The target is an AsnC family transcriptional regulator from an unclassified Mesorhizobium.

Target sequence: MQGSRTARVPRPIFEGSITGVFVEVRLDHTAPHVFDRFAEAVAKAPEIIECHMVIGGFDYLVKARIADMATFQEFLQRVILPLPGVRETHRFASIGDVKPDALLPL

Starting nanobody, numbered sequentially like the target: DVQLVESGGGSVQAGGSLRLSCAASGRISSDDIMAWFRQAPGKEREFVVAIWLGSGSTSYADSVKGRFTISVDNAKDTVYLQMNSLKPEDTAVYYCAAWVLLPDGLSRRRYWGLGTQVTVSS

Folding the sequences together gives this model.
Amino acid sequence: MQGSRTARVPRPIFEGSITGVFVEVRLDHTAPHVFDRFAEAVAKAPEIIECHMVIGGFDYLVKARIADMATFQEFLQRVILPLPGVRETHRFASIGDVKPDALLPL
Amino acid sequence: DVQLVESGGGSVQAGGSLRLSCAASGRISSDDIMAWFRQAPGKEREFVVAIWLGSGSTSYADSVKGRFTISVDNAKDTVYLQMNSLKPEDTAVYYCAAWVLLPDGLSRRRYWGLGTQVTVSS
């Protein structure tokens, strides 16, 4: 029975943690060859360590290695938003690793 | 909704300068990112520059670094693109874009302007 006091708040990863940030990406499907062009551009972006085409309300799940949230702002602006066809993004970050034997160190 | 209107396009000789404007109306705030893209005939629309309205942080495509400068007015509803040392390969329709932070505080949606033509002759 741990207390619920504020002193036990876990440190958020965007306050200097070295961990992963995930971005859901939706593309503009009306742009010609957009999926191929997006994939080609992602392959040339070393900041993106994983990119998965998904089924579930968005098109790609992107994982990036980000040192803190200030660095994420530049990553979003410089790397993600210029990619071909990006119409909508949604970000979230890992603040805990529940099953670590499935993850690689950052 | 956000509405973006570009102006300032035109024709200029190589080596010349132009200044583009993009007036934003609707819900634009310091949380948003404004950008310029361009599309030359027969080519894909490509990124030129972005600015985060709150911090003033900028990022430029390599092809325009040192020649183009983005800025924003005090009310943060108009962005400018100063284009110096223009080259024929800069000829394109220039589109203003806004990446608006949605109410969930996590998602961003892009809006396009209508575009303005820039023609640089040799």
């Amino acid at each position: 029975m741990q207390g619920s006091r504020t002193a036990r708040v876990p440190r958020p990863i965007f306050e200097g943690s070295i961990t992963g940030v995930f971005v859901e990406v939706r593309l503009d499907h009306t742009a010609p060859h957009v999926f191929d062009r997006f994939a080609e551009a992602v392959a040339k972006a070393p900041e993106i360590i994983e990119c998965h085409m998904v089924i579930g309300g968005f098109d790609y799940l992107v994982k990036a290695r980000i040192a803190d949230m200030a660095t994420f702002q530049e990553f979003l602006q410089r790397v993600i938003l210029p990619l071909p066809g990006v119409r909508e993004t949604h970000r979230f970050a890992s603040i805990g690793d529940v099953k670590p034997d499935a993850l690689l160190p950052l | 909704d956000v509405q973006l209107v570009e102006s300032g396009g035109g024709s200029v000789q190589a080596g010349g300068s132009l200044r583009l404007s993009c007036a934003a109306s609707g819900r634009i705030s310091s949380d948003d990112i404004m950008a310029w893209f361009r599309q030359a005939p027969g080519k894909e629309r490509e990124f030129v520059v972005a600015i985060w309205l709150g911090s003033g942080s900028t990022s430029y495509a390599d092809s325009v670094k040192g020649r183009f400068t983005i800025s924003v007015d005090n009310a943060k509803d108009t962005v400018y693109l100063q284009m110096n040392s223009l080259k024929p390969e800069d000829t394109a329709v220039y589109y203003c874009a806004a990446w608006v932070l949605l109410p969930d505080g996590l998602s961003r949606r892009r809006y396009w302007g209508l575009g303005t033509q820039v023609t640089v002759s040799s």

All structures and effects here come from computer prediction, and real binding may differ.

The binder's S107, in CDR3, hydrogen-bonds to and rests against H90 on a target strand. Would you expect S107L to loosen the binder's hold? Yes, it is predicted to loosen, and the variant has no reliable placement on the target. Leucine is larger and lacks serine's hydroxyl, and either could matter. The starting sequence remains the working design.

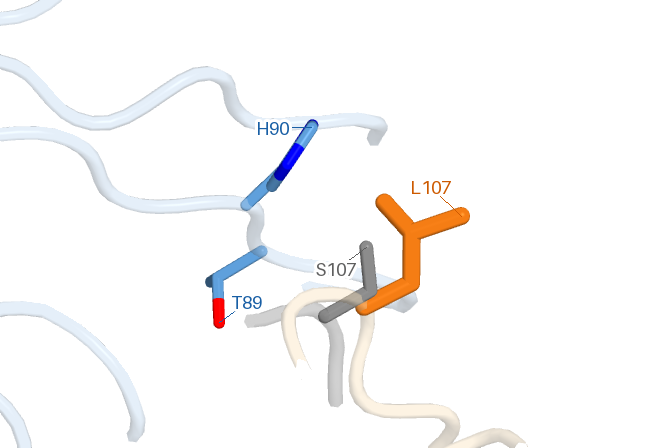
S107L beside target T89 and H90, with the old side chain gray, the new one orange and the target blue. Each close-up shows one of several predicted models, with close polar atoms joined by dashes; some don't hold up in repeat predictions, and the text doesn't count them.

Next door, the binder's L106 lies against target H90 and R91 and shares a backbone hydrogen bond with R91. How would you rate L106I together with S107L: helps, hurts, or neutral? The pair is predicted to hurt, again leaving the binding position uncertain, and is dropped. Since S107L does this alone, isoleucine's part is unknown.

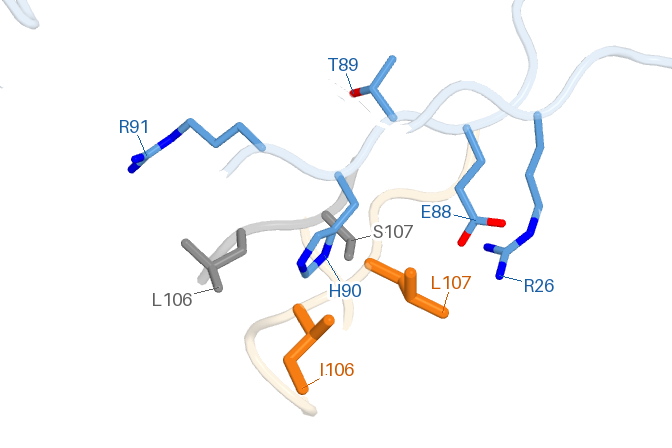
L106I and S107L, overlaid on the working design, near target E88, H90 and R91.

Is S107D, which offers target H90 a carboxylate in place of the hydroxyl, harmful or helpful? Harmful, the prediction suggests, so serine stays. No dependable complex emerges. Being small and polar is apparently not enough, and a negative charge may sit poorly near target E88.

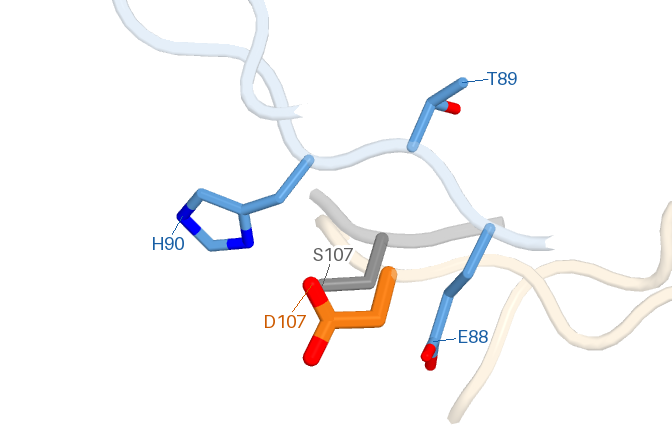
S107D, overlaid on the working design, near target E88, T89 and H90.

In the binder's CDR2, I51 only grazes Q77 on a target helix, while S57 makes a backbone hydrogen bond to it. Can you tell whether I51L with S57L improves or worsens binding? The pair worsens predicted binding and is set aside. With the placement unresolved, neither change can be singled out, though leucine at 57 may suit this polar patch poorly.

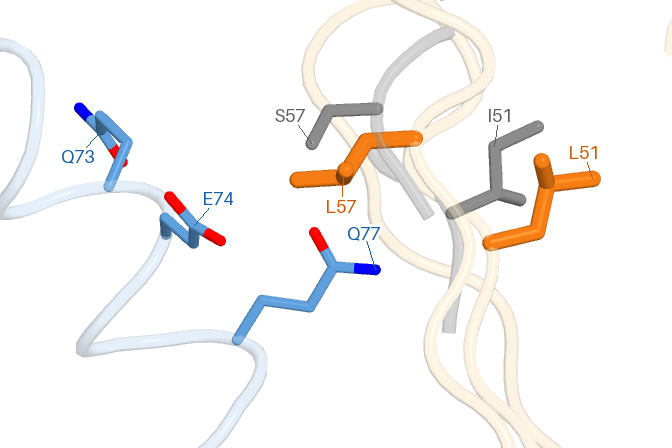
I51L and S57L with target Q73, E74 and Q77.

Histidine can donate and accept hydrogen bonds, as the binder's S107 can with target H90. Would S107H hurt how the binder sticks? Yes, it is predicted to hurt, with no settled position on the target. Three different replacements fall short, suggesting that this spot favors serine's compact hydroxyl, which is kept.

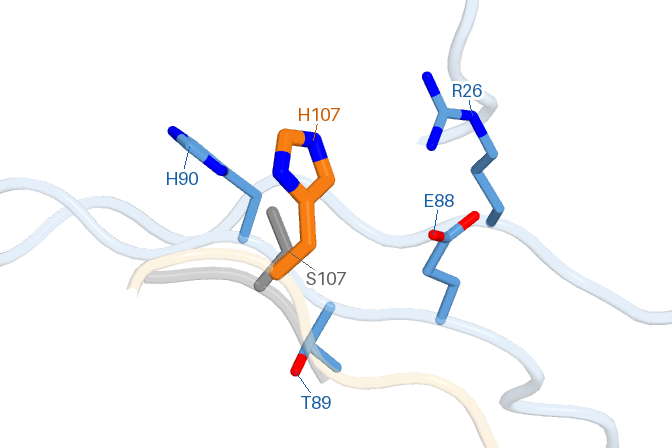
S107H, overlaid on the working design, near target R26, E88 and H90.

The binder's L102, in CDR3, just brushes target E88. Is the L102I variant a stronger binder? No, it is modelled as weaker, cannot be placed reliably and is discarded. So faint a contact does not explain the loss.

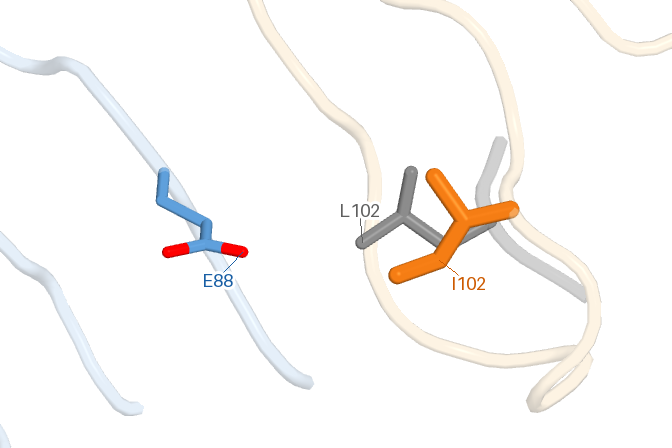
L102I, overlaid on the working design, near target E88.

The binder's R110, in CDR3, forms a salt bridge with target D28 and hydrogen-bonds to the backbone of target V86. It also leans on target R87, pairing with it backbone to backbone. Would you expect R110H to loosen the hold? Yes, the computed hold loosens and the docking becomes uncertain, so arginine stays. A short, mostly neutral ring probably cannot reproduce arginine's contacts and may offer little in exchange.

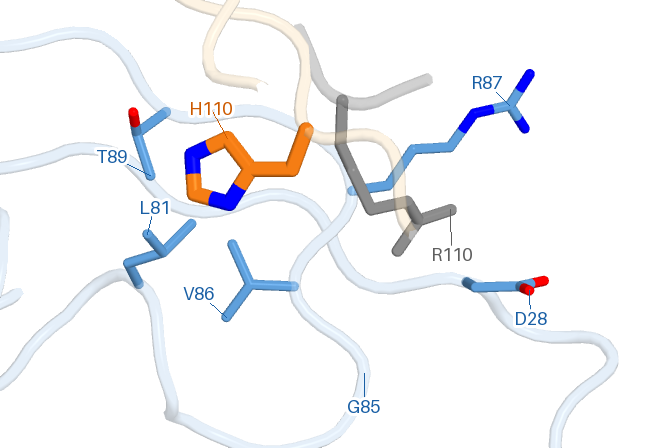
R110H with target D28, L81, V86 and R87.

The binder's R109 makes a salt bridge with target E88. Does R109K rate as a help, a hindrance, or neither? It is a predicted hindrance, yields no trustworthy complex and is not kept. Lysine preserves the charge, so arginine's reach or its forked, hydrogen-bonding tip may be what counts.

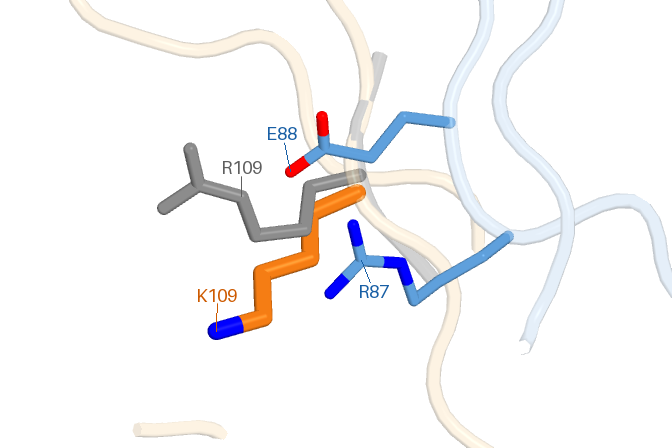
R109K with target R87 and E88.

The binder's R108 engages the target through a backbone hydrogen bond with T89. Is R108Y harmful or helpful? Helpful, by the prediction, and it joins the working design. Tyrosine keeps that bond and adds packing against target L76, so the ring probably covers a hydrophobic surface that arginine left unused. Elsewhere, binder S57 gains a hydrogen bond to target E74, and binder T58 and G105 gain backbone bonds to target R78 and R91, respectively.

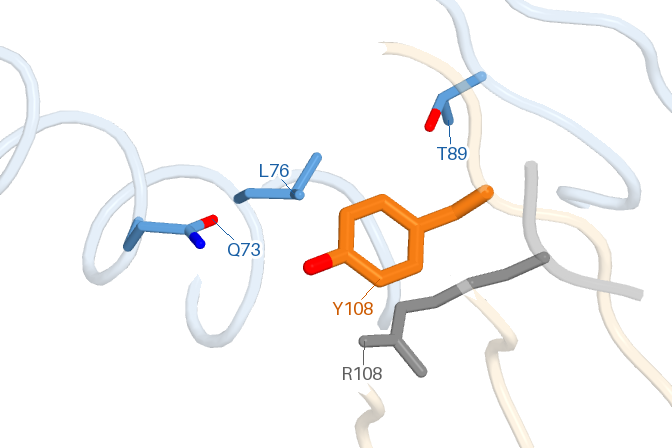
R108Y with target Q73, L76 and T89.

In CDR3, the binder's W99 rests on target L81, V86 and R87, while its L106 still meets target H90 and R91. Can you tell whether W99F with L106T improves or worsens binding? Together they improve predicted binding, and both are carried forward. F99 retains only the L81 contact, while T106 keeps its hold on R91 and hydrogen-bonds to H90. Binder W52 now reaches target L76, and binder G105 loses its bond to R91. A smaller ring may fit more easily, and a hydroxyl may suit the histidine, but the credit cannot be divided.

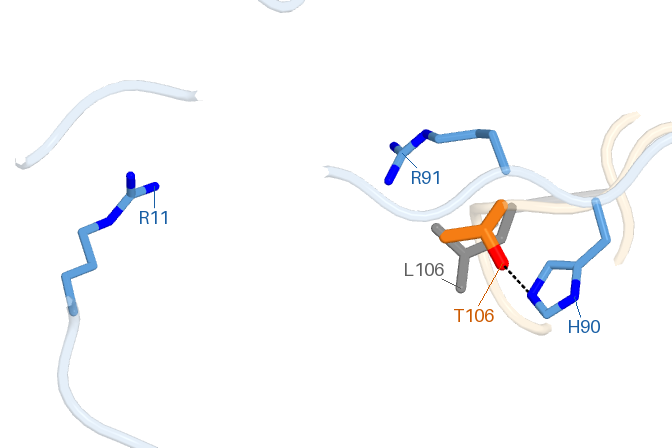
L106T with target R11, H90 and R91.

The binder's S59, in CDR2, nestles against target Q77 and R78. Would S59Q hurt how the binder sticks? Yes, it is predicted to hurt badly, and the binder's placement becomes unclear. Glutamine may be too long for this close approach to the helix, so serine remains.

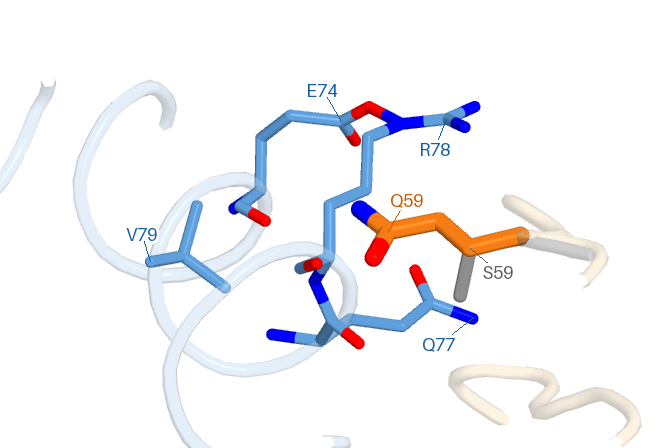
S59Q, overlaid on the working design, near target E74, Q77 and R78.

The binder's D32, in CDR1, has no lasting contact with the target. Is the D32S variant a stronger binder? No, it is predicted to be much weaker, with no reliable complex, and is dropped. Target contacts cannot account for this; perhaps aspartate supports the binder's own loop shape.

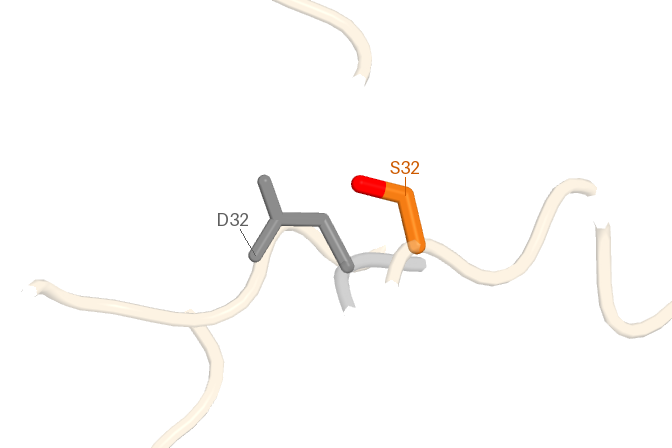
D32S, with no target residue close enough to be drawn.

The binder's R110 still contacts target D28, V86 and R87. Would you expect R110L to loosen the hold? No, the predicted hold tightens, and the working design takes the change. Leucine gives up the bonds to D28 and V86, keeps both kinds of contact with R87, and packs against target L81. Binder F37 now meets L81 too, binder F99 reaches target L76, and binder I33 trades L81 for target Q77. Hydrophobic packing seems to repay the lost salt bridge, as the more polar histidine presumably could not.

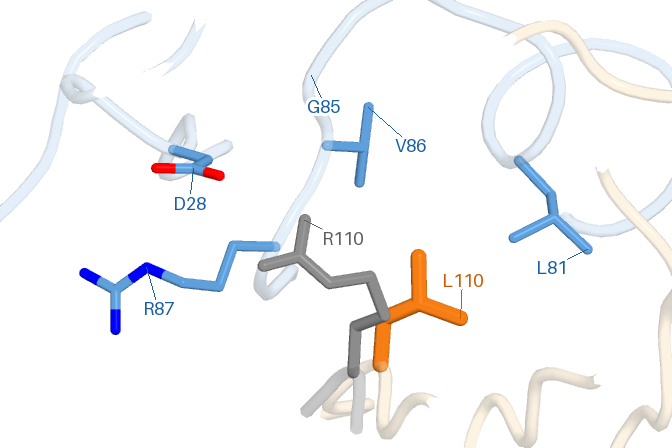
R110L with target D28, L81, V86 and R87.

The binder's I33, in CDR1, now lies against target L76 and Q77. How would you rate I33H: helps, hurts, or neutral? It helps in the prediction and is adopted. Histidine packs against and hydrogen-bonds to both Q73 and Q77 of the target, likely suiting their amides as isoleucine cannot. New hydrogen bonds also link binder Y108 to Q73, and binder W52 (through the backbone) and S59 to Q77, although S59 stops packing there.

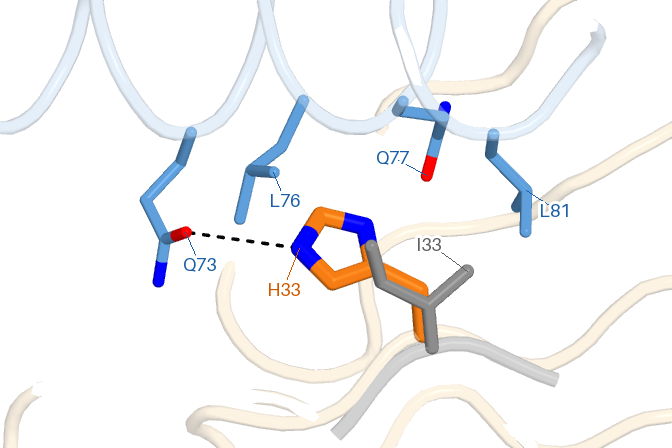
I33H with target Q73, L76, Q77 and L81.

The binder's Y108 hydrogen-bonds to target Q73, besides touching L76 and pairing with T89. Is Y108F harmful or helpful? Neither, by the prediction, so the working design keeps tyrosine. Phenylalanine loses the Q73 bond but packs on Q73 and L76 and preserves the backbone pairing. The ring seems to matter more than its hydroxyl.

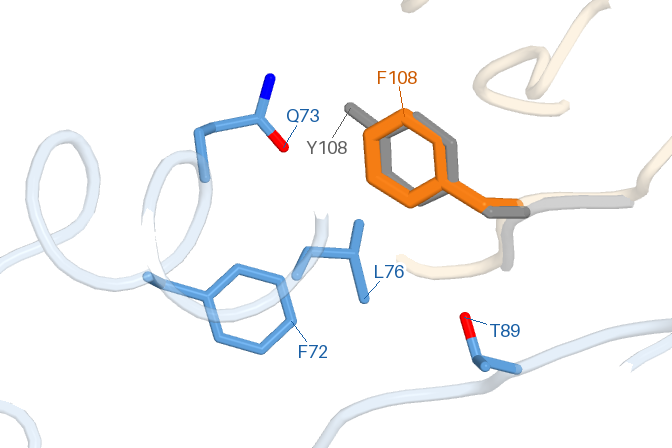
Y108F with target F72, Q73, L76 and T89.

The binder's T106 hydrogen-bonds to target H90 and holds target R91 through packing and a backbone bond. Can you tell whether T106N improves or worsens binding? It looks neutral in the prediction, and threonine stays. Asparagine keeps the R91 contacts and shifts its side-chain bond from H90 to R91, while binder G105 regains its backbone bond there. One polar contact appears to substitute for another.

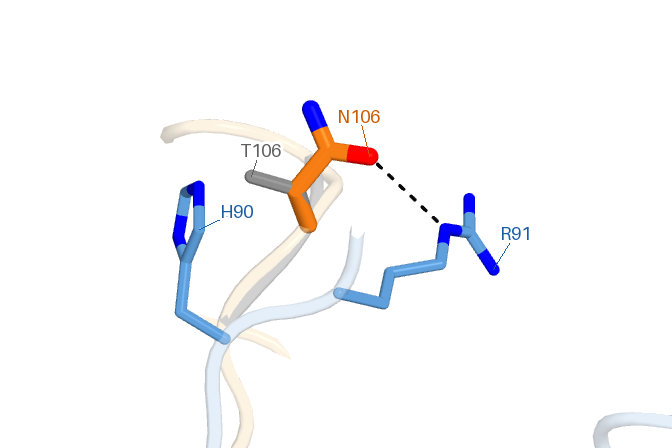
T106N with target H90 and R91.

The best design carries I33H, W99F, L106T, R108Y and R110L. It is predicted to bind far better than the start, with a confidently modelled interface.

Final sequence: DVQLVESGGGSVQAGGSLRLSCAASGRISSDDHMAWFRQAPGKEREFVVAIWLGSGSTSYADSVKGRFTISVDNAKDTVYLQMNSLKPEDTAVYYCAAFVLLPDGTSYRLYWGLGTQVTVSS

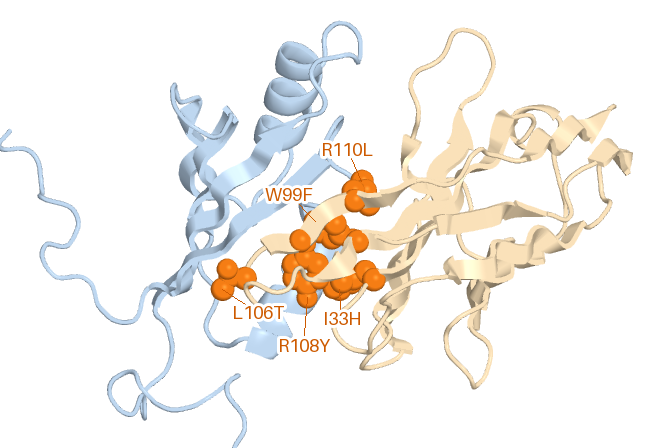
The final complex, with the target pale blue, the binder pale orange and the changed side chains as orange spheres.

The predictions favor a CDR3 that pairs its backbone with the target strand, binder positions 106, 108 and 110 meeting target R91, T89 and R87. Along that stretch they favor a small polar residue at 106, serine at 107 facing target H90, and arginine at 109 facing target E88. The hydrophobic patch at target L76 and L81 suits an aromatic ring at 108 and leucine at 110, alongside binder F37, F47 and F99.

On the target's helical face, from Q73 to R78, the predictions favor hydrogen-bonding partners: histidine at binder position 33 and the serines at 57 and 59, with binder W52 packed on Q73. Binder E44 adds a salt bridge to target R37. The changes to avoid are larger or charged residues at 107, glutamine at 59, lysine at 109, histidine at 110 and the leucine pair at 51 and 57. Binder D32 and L102 also seem best left alone, despite touching little or none of the target.